Researcher: The target is the cytochrome b5 heme-binding domain of human neudesin: VRLFTEEELARYGGEEEDQPIYLAVKGVVFDVTSGKEFYGRGAPYNALTGKDSTRGVAKMSLDPADLTHDTTGLTAKELEALDEVF

The starting nanobody, numbered sequentially along its chain, is: QVQLQESGGGLVQAGGSLRLSCAASGRPTSNYNVGWYRQAPGKEREFVATIMLFDVTKYADSVKGRFTISRDNAKNTVYLQMNSLKPEDTAVYYCAAGNWMKGLTHPDRPEVYDYWGQGTQVTVSS

Predicted starting complex, target first:
């Protein structure tokens, strides 16, 4: 098991061509390097990469304020949505 | 469980348009990848299009620019707008749903979809 600090994970946001691309949800890191069409620089899901965006996934939001692991104040419906994407 | 019901198929002349609907029951489609596949007689089922979380889409090369997938969350329905139809588009069209994580990098693989509709026939005459 490899643990990533926020700073370490941030290196894998699809900005560097020869680096893996990672994202995290609910504290689990996923390697999405093979999906550059979705996660690479300028791609639709790029905002989710290089960080744990649990809140954004739960809220269906790419607002910068929601690109965080913090689940404080999520409604039951949002928590249910988060569970269903897995 | 998610149940999927396709509609909107029929007979159309080449160059025409059809809109297919995939109505879902049980769970909100906004939390799922929802895709369309098609199968012509004697051929293997092929990917057509999918719509994923945040309404991100992917299309097969053969339909890009002609087909548009969209989602209406209020009606819990996914649509496939098919324009400039060709005889080669003749097939049974299937709607499918699967969770986002299964299709995280390869949402065009049928194995990532757990729920399938019964299909609707589209016939394009020349």
């Amino acid at each position: 098991v490899r643990l990533f600090t926020e700073e370490e994970l941030a290196r894998y946001g699809g900005e560097e061509e020869d680096q893996p691309i990672y994202l995290a949800v609910k504290g689990v890191v996923f390697d999405v390097t093979s999906g550059k069409e979705f996660y690479g620089r300028g791609a639709p899901y790029n905002a989710l990469t290089g960080k744990d965006s649990t809140r954004g996934v739960a809220k269906m939001s790419l607002d910068p304020a929601d690109l965080t692991h913090d689940t404080t104040g999520l409604t039951a419906k949002e928590l249910e949505a988060l569970d269903e994407v897995f | 469980q998610v149940q999927l019901q396709e509609s909107g198929g029929g007979l159309v002349q080449a160059g025409g348009s059809l809109r297919l609907s995939c109505a879902a029951s049980g769970r909100p489609t906004s939390n799922y990848n929802v895709g369309w596949y098609r199968q012509a007689p004697g051929k293997e089922r092929e990917f057509v299009a999918t719509i994923m979380l945040f309404d991100v889409t992917k299309y097969a090369d053969s339909v890009k620019g002609r087909f548009t997938i969209s989602r209406d969350n209020a009606k819990n329905t996914v649509y496939l707008q098919m324009n400039s139809l060709k005889p080669e588009d003749t097939a049974v069209y299937y709607c499918a749903a699967g969770n986002w994580m299964k299709g995280l990098t390869h949402p065009d693989r049928p194995e990532v979809y757990d729920y399938w509709g019964q299909g609707t026939q589209v016939t394009v005459s020349s």

Modeller: All structures and outcomes here are inferred from computational predictions, not measured.

Researcher: The first step changes binder Ser30 to Met in CDR1, where serine only grazes target Met60. Is the result predicted to be a worse binder?

Modeller: No, it is predicted to bind about the same. Methionine rests against target Met60, apparently adding little, so the starting design stays.

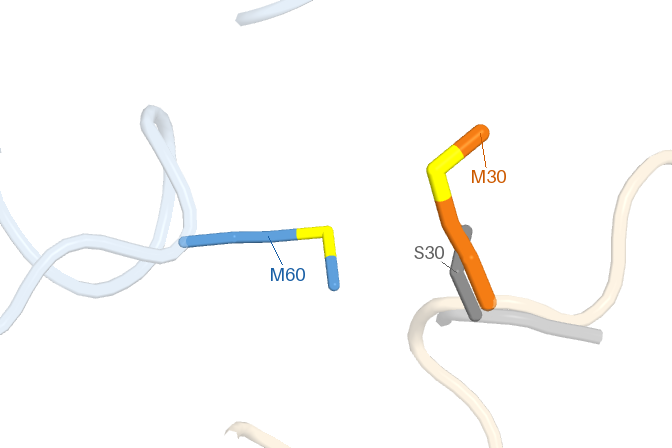
Ser30 to Met beside target Met60, with the old side chain gray, the new one orange and the target blue. Only one of the repeated predictions is pictured each time, with dashes for its possible hydrogen bonds; a bond that most other predictions lack is treated as absent in the text.

Researcher: Thr29 to Ile, Lys102 to Arg and Pro110 to Glu replace binder residues with no steady target contact. Does this variant gain or lose affinity?

Modeller: Neither; predicted affinity is conserved. The replacements also make no lasting contact, which probably explains it, and none is kept.

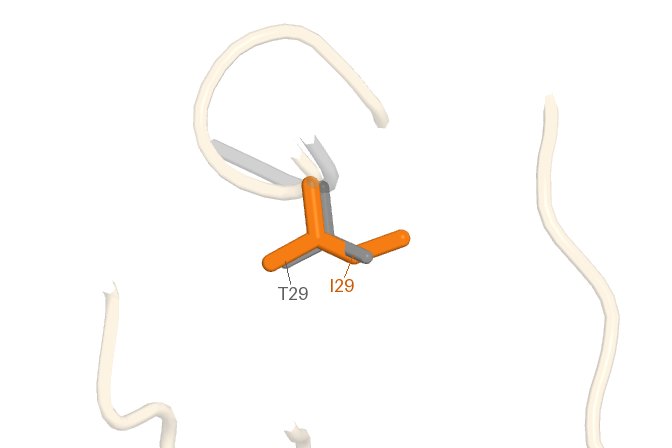
Thr29 to Ile, with no target residue close enough to draw.

Researcher: Binder Met52, in CDR2, lies against target Phe38. True or false: with Met52 to Arg, the nanobody no longer binds as well.

Modeller: False; it is expected to bind just as well. Arginine touches target Phe38 and Tyr45, suggesting that either long side chain suits this aromatic patch. Methionine stays.

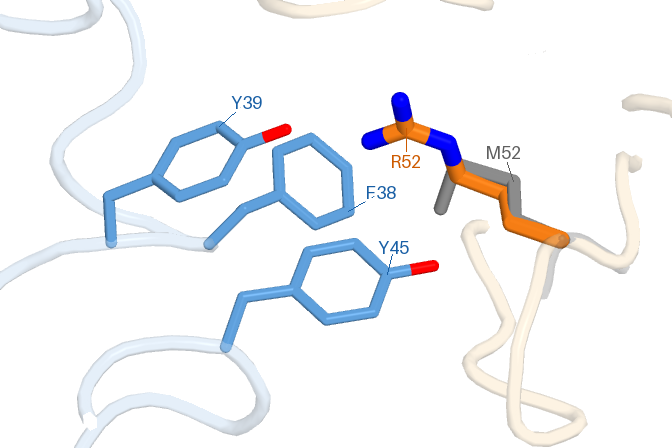
Met52 to Arg near target Phe38, Tyr39 and Tyr45.

Researcher: Binder Asn99, in CDR3, touches target Val85 and Phe86 and hydrogen-bonds to the latter's backbone. Does Asn99 to Pro push affinity up or down?

Modeller: Up, in the prediction, making this the best design so far. Proline touches both residues without that hydrogen bond, while binder Asn31 trades its bond to target Glu84 for one to the Ala81 backbone. Proline may suit these nonpolar neighbours better than asparagine does.

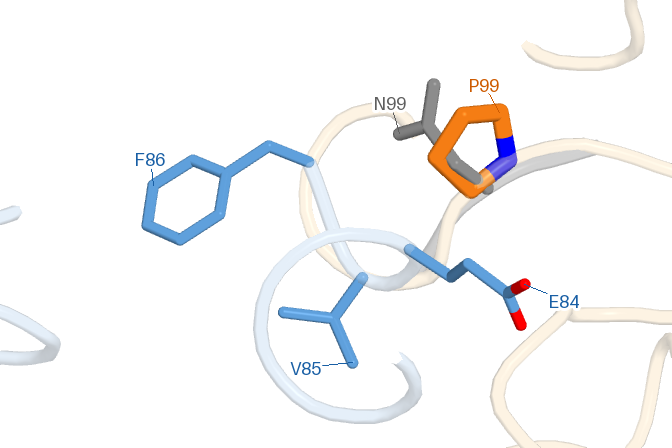
Asn99 to Pro near target Glu84, Val85 and Phe86.

Researcher: Binder Tyr32 hardly reaches target Glu84. Is binding worse after Tyr32 to Arg than in the best design so far?

Modeller: No, modelled binding is about the same, and the substitution is set aside. Arginine forms a salt bridge with Glu84, perhaps offset by binder Asn31 losing its packing against target Ala81 and Val85.

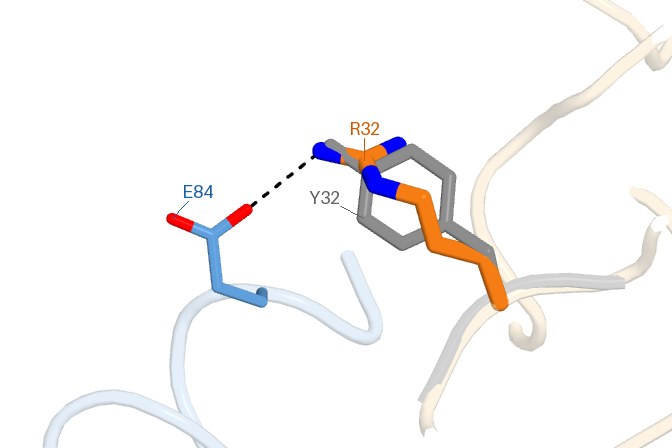
Tyr32 to Arg beside target Glu84.

Researcher: Binder Ser30 still just brushes target Met60. Explain whether Ser30 to Ile gains or loses affinity.

Modeller: Neither; computed affinity holds, so serine stays. Like methionine, isoleucine settles against Met60, where extra nonpolar contact seems to earn little.

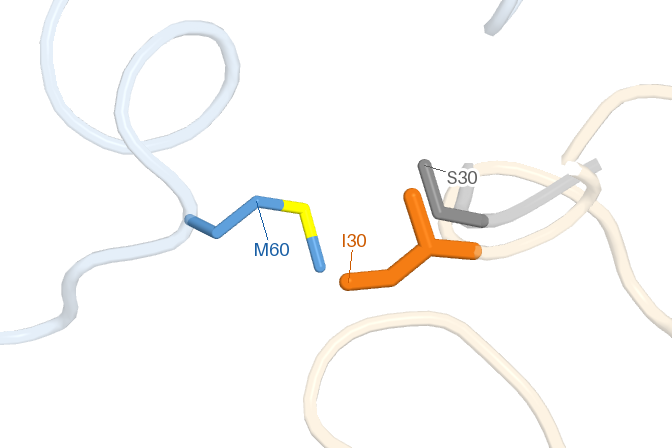
Ser30 to Ile beside target Met60.

Researcher: This step combines Tyr32 to Arg, Met52 to Arg and Met101 to Leu. Binder Tyr32 grazes target Glu84, and Met52 touches target Phe38. Binder Met101 contacts target Val25, Phe30, Val85 and Phe86, bonding backbone to backbone with Val85. True or false: binding suffers.

Modeller: False; it is predicted to bind slightly better, and all three carry forward. Arg32 forms a salt bridge with target Glu84, Arg52 adds target Tyr45, and Leu101 keeps methionine's contacts. Neither arginine helps alone and leucine is not tested alone, so the gain belongs to the combination.

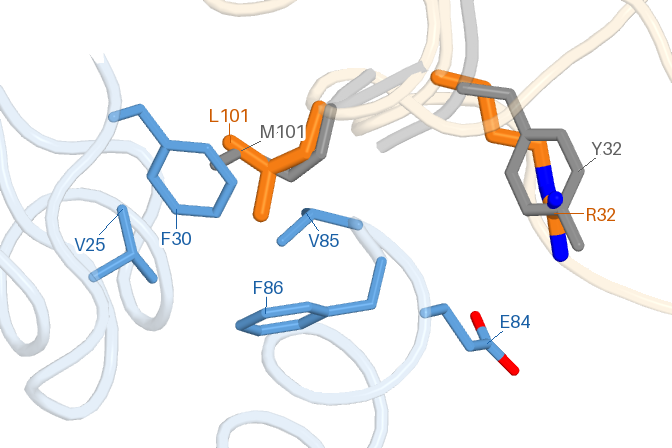
Met101 to Leu and Tyr32 to Arg with target Val25, Phe30, Glu84, Val85 and Phe86.

Researcher: Binder Lys58 makes a salt bridge with target Glu37 and touches Phe38. Does Lys58 to Asn move affinity up or down?

Modeller: Neither direction, the prediction suggests. Asparagine keeps the Phe38 contact without the salt bridge, so that charge pair looks dispensable. Lysine stays.

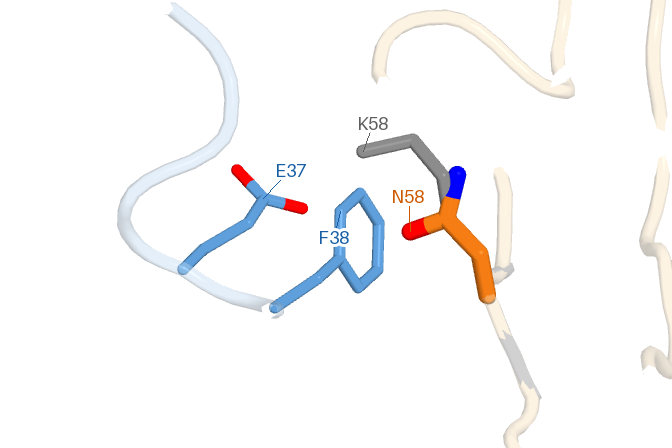
Lys58 to Asn near target Glu37 and Phe38.

Researcher: Binder Thr105 sits against target Val32 and Gly35. Does Thr105 to Gln make a worse binder?

Modeller: No, predicted binding is much the same, so threonine stays. Glutamine hydrogen-bonds to the target backbone from Asp31 through Gly35, skipping Val32, and to the Ser34 side chain. Binder Pro99 and Leu101 each lose some packing, which may cancel any benefit.

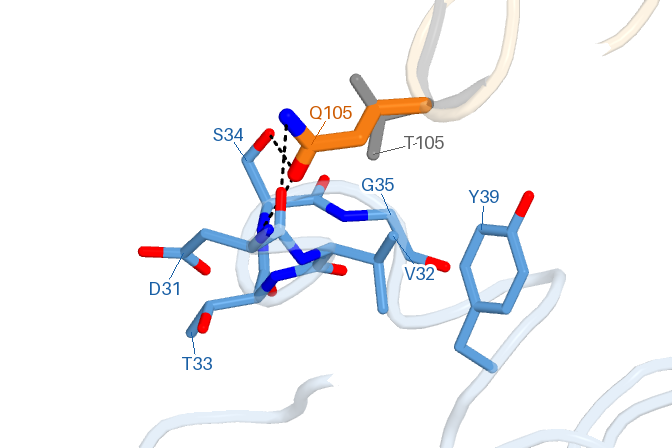
Thr105 to Gln near target Asp31 through Gly35 and Tyr39.

Researcher: Binder Pro99 rests on target Val85 and Phe86. Does Pro99 to Arg gain or lose affinity?

Modeller: Neither; modelled affinity is conserved, and proline stays. Arginine touches Phe86 and bonds to its backbone, so the proline ring appears not to be essential. The contacts don't explain why asparagine, with a similar bond, fares worse than proline.

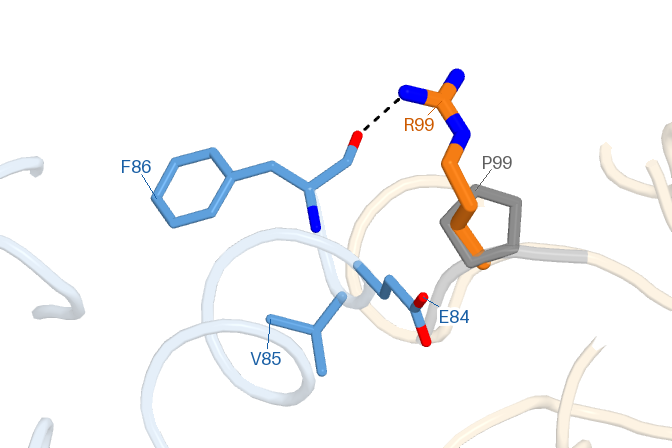
Pro99 to Arg near target Glu84, Val85 and Phe86.

Researcher: Take Arg52 to Met, Pro99 to Ser and Leu101 to Met together. Binder Arg52 touches target Phe38 and Tyr45; the other two share target Val85 and Phe86, with leucine also reaching Val25 and Phe30. True or false: the nanobody now binds less well.

Modeller: False; it is predicted to bind just as well. Met52 gives up target Tyr45, Ser99 bonds to the target Phe86 backbone, and Met101 keeps leucine's contacts. These positions seem to accept alternatives, but none is carried forward.

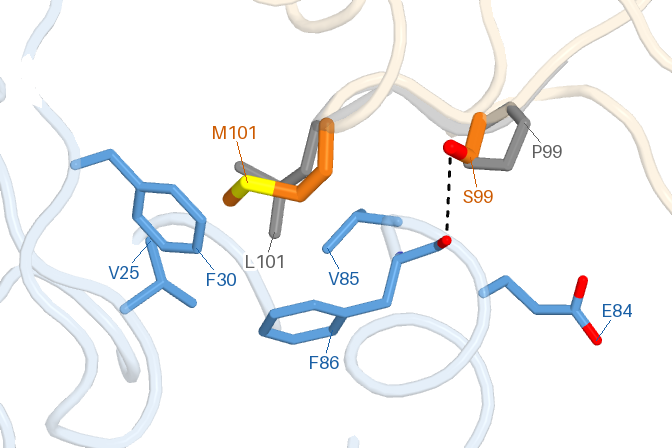
Leu101 to Met and Pro99 to Ser with target Val25, Phe30, Val85 and Phe86.

Researcher: Binder Ser30 now touches target Met60. Binder Leu104 contacts target Phe30, Val32 and Tyr39, its backbone bonding to Tyr39, and Thr105 touches target Val32 and Gly35. Do Ser30 to Ile, Leu104 to Pro and Thr105 to Gly push affinity up or down?

Modeller: Far down, as predicted, so they are dropped. Pro104 loses target Phe30 and the hydrogen bond, while Ile30 and Gly105 only skim the target. Since Ile30 is harmless alone in an earlier design, a loosened CDR3 grip is the likelier cause, though neither substitution there is isolated.

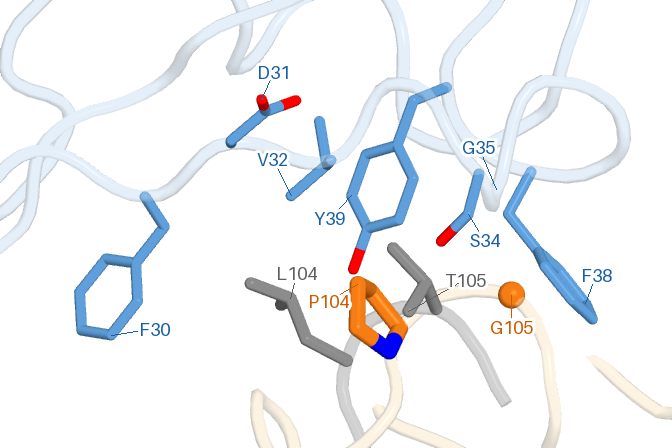
Leu104 to Pro and Thr105 to Gly near target Phe30, Val32, Gly35 and Tyr39.

Researcher: Next come Phe54 to Leu, Lys58 to His and Trp100 to Phe. Binder Phe54 covers target Tyr45, Met60, Ser61 and Leu62, and Lys58 pairs with target Glu37. Binder Trp100 contacts target Tyr45, Leu48, Val57 and Val85, hydrogen-bonding to Tyr45. Is this a worse binder?

Modeller: No, it is expected to bind about the same, and is not kept. Leu54 retains target Met60 and Leu62, His58 hydrogen-bonds to target Glu37, and Phe100 still touches target Tyr45 and Val85. Smaller hydrophobic side chains apparently suffice at 54 and 100.

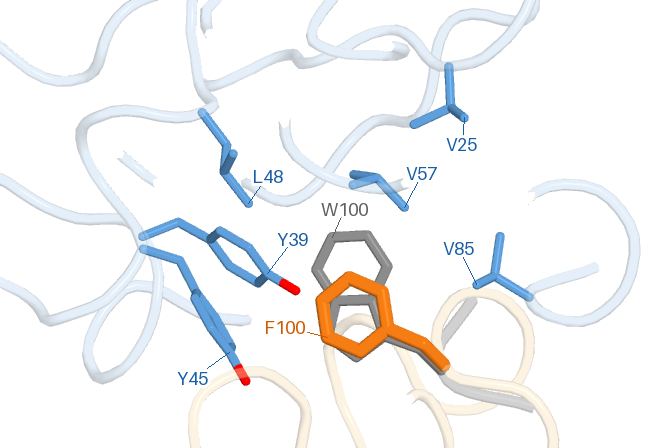
Trp100 to Phe near target Tyr45, Leu48, Val57 and Val85.

Researcher: Binder Pro28 has no steady contact, Asn31 bonds to the target Ala81 backbone and touches Val85, and Phe54 covers the patch around target Met60. Do Pro28 to Asn, Asn31 to Ile and Phe54 to Gln gain or lose affinity?

Modeller: They lose a great deal of predicted affinity and are discarded. Asn28 grazes target Lys77 and Ile31 has no stable partner. Gln54 bonds to the target Met60 backbone but packs only against Leu62. Losing the Asn31 anchor, hydrophobic cover at 54, or both could be responsible.

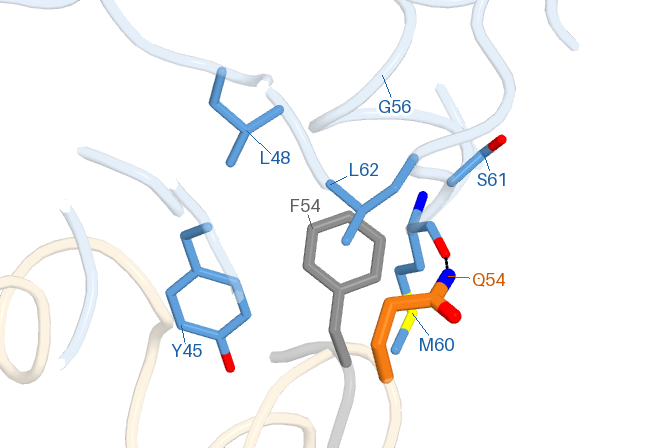
Phe54 to Gln near target Tyr45, Met60, Ser61 and Leu62.

Researcher: True or false: Asn31 to Tyr alone, replacing the binder's link to target Ala81 and Val85, weakens binding.

Modeller: True, it is predicted to bind far less well, so asparagine stays. Tyrosine finds no steady contact, binder Arg27 loses its salt bridge to target Glu84, and binder Ser30 bonds there instead. The bulky ring probably cannot fit where the small amide does, shifting the pose.

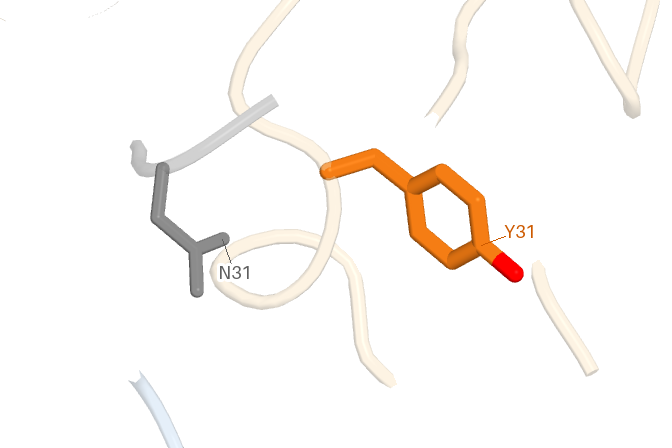
Asn31 to Tyr, with the old binder laid onto the new pose and no target residue close enough to draw.

Researcher: Consider Phe54 to Leu by target Met60, Lys58 to Arg by target Glu37, and Leu101 to Phe amid target Val25, Phe30, Val85 and Phe86. Does affinity go up or down?

Modeller: Sharply down in the prediction, and none is kept. Leu54 holds its contacts, and Arg58 keeps the salt bridge but leaves target Phe38. Phe101 retains its neighbours but loses the backbone bond to target Val85. Its ring may be too bulky, though this step doesn't isolate it.

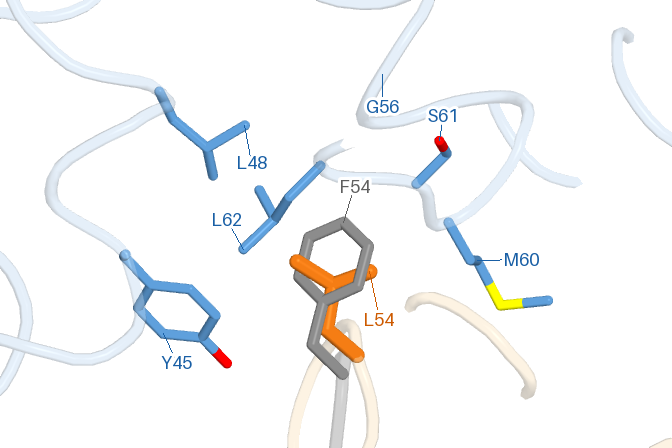
Phe54 to Leu near target Tyr45, Met60, Ser61 and Leu62.

Researcher: Binder Leu104 lies against target Phe30, Val32 and Tyr39, with a backbone bond to Tyr39. Is the binder worse after Leu104 to Ile?

Modeller: No, it is predicted to bind better, and the substitution is kept. Isoleucine makes the same contacts, so they don't explain the gain; its branching nearer the backbone may fit more snugly.

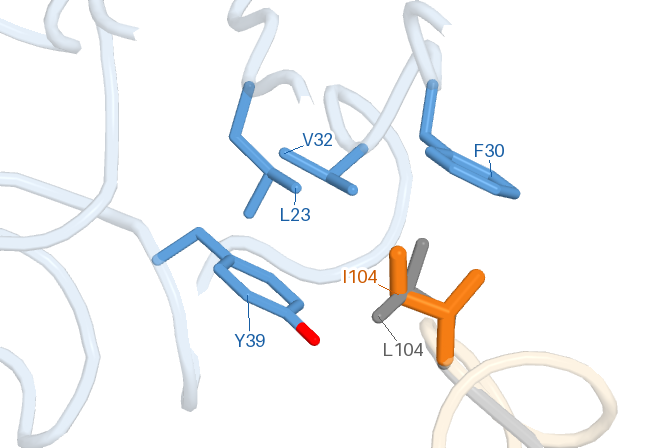
Leu104 to Ile near target Leu23, Phe30, Val32 and Tyr39.

Researcher: Which design is best overall?

Modeller: The one carrying Tyr32 to Arg, Met52 to Arg, Asn99 to Pro, Met101 to Leu and Leu104 to Ile. Its interface is confidently modelled, and it is predicted to bind far better than the start: QVQLQESGGGLVQAGGSLRLSCAASGRPTSNRNVGWYRQAPGKEREFVATIRLFDVTKYADSVKGRFTISRDNAKNTVYLQMNSLKPEDTAVYYCAAGPWLKGITHPDRPEVYDYWGQGTQVTVSS

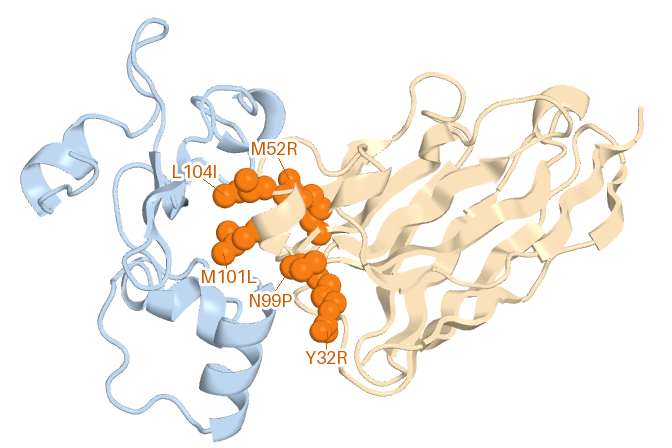
The final complex, with the target pale blue, the binder pale orange and side chains that differ from the start as orange spheres.

Researcher: What does this target want from a binder?

Modeller: The predictions favor a hydrophobic CDR3 secured by backbone hydrogen bonds. That means an aromatic at 100 against target Tyr45, leucine or methionine at 101 by target Val85, and isoleucine at 104 against target Phe30, Val32 and Tyr39. Proline beats asparagine at 99, though arginine and serine also appear tolerated.

Elsewhere, they favor keeping the small, polar Asn31 by target Ala81, and probably a hydrophobic residue at 54. Extra packing at 30, a salt bridge at 32 or more hydrogen bonds at 105 bring no predicted gain alone. The predictions argue against tyrosine at 31 and, less certainly because they come in combinations, against binder Ile31, Gln54, Phe101, and Pro104 with Gly105.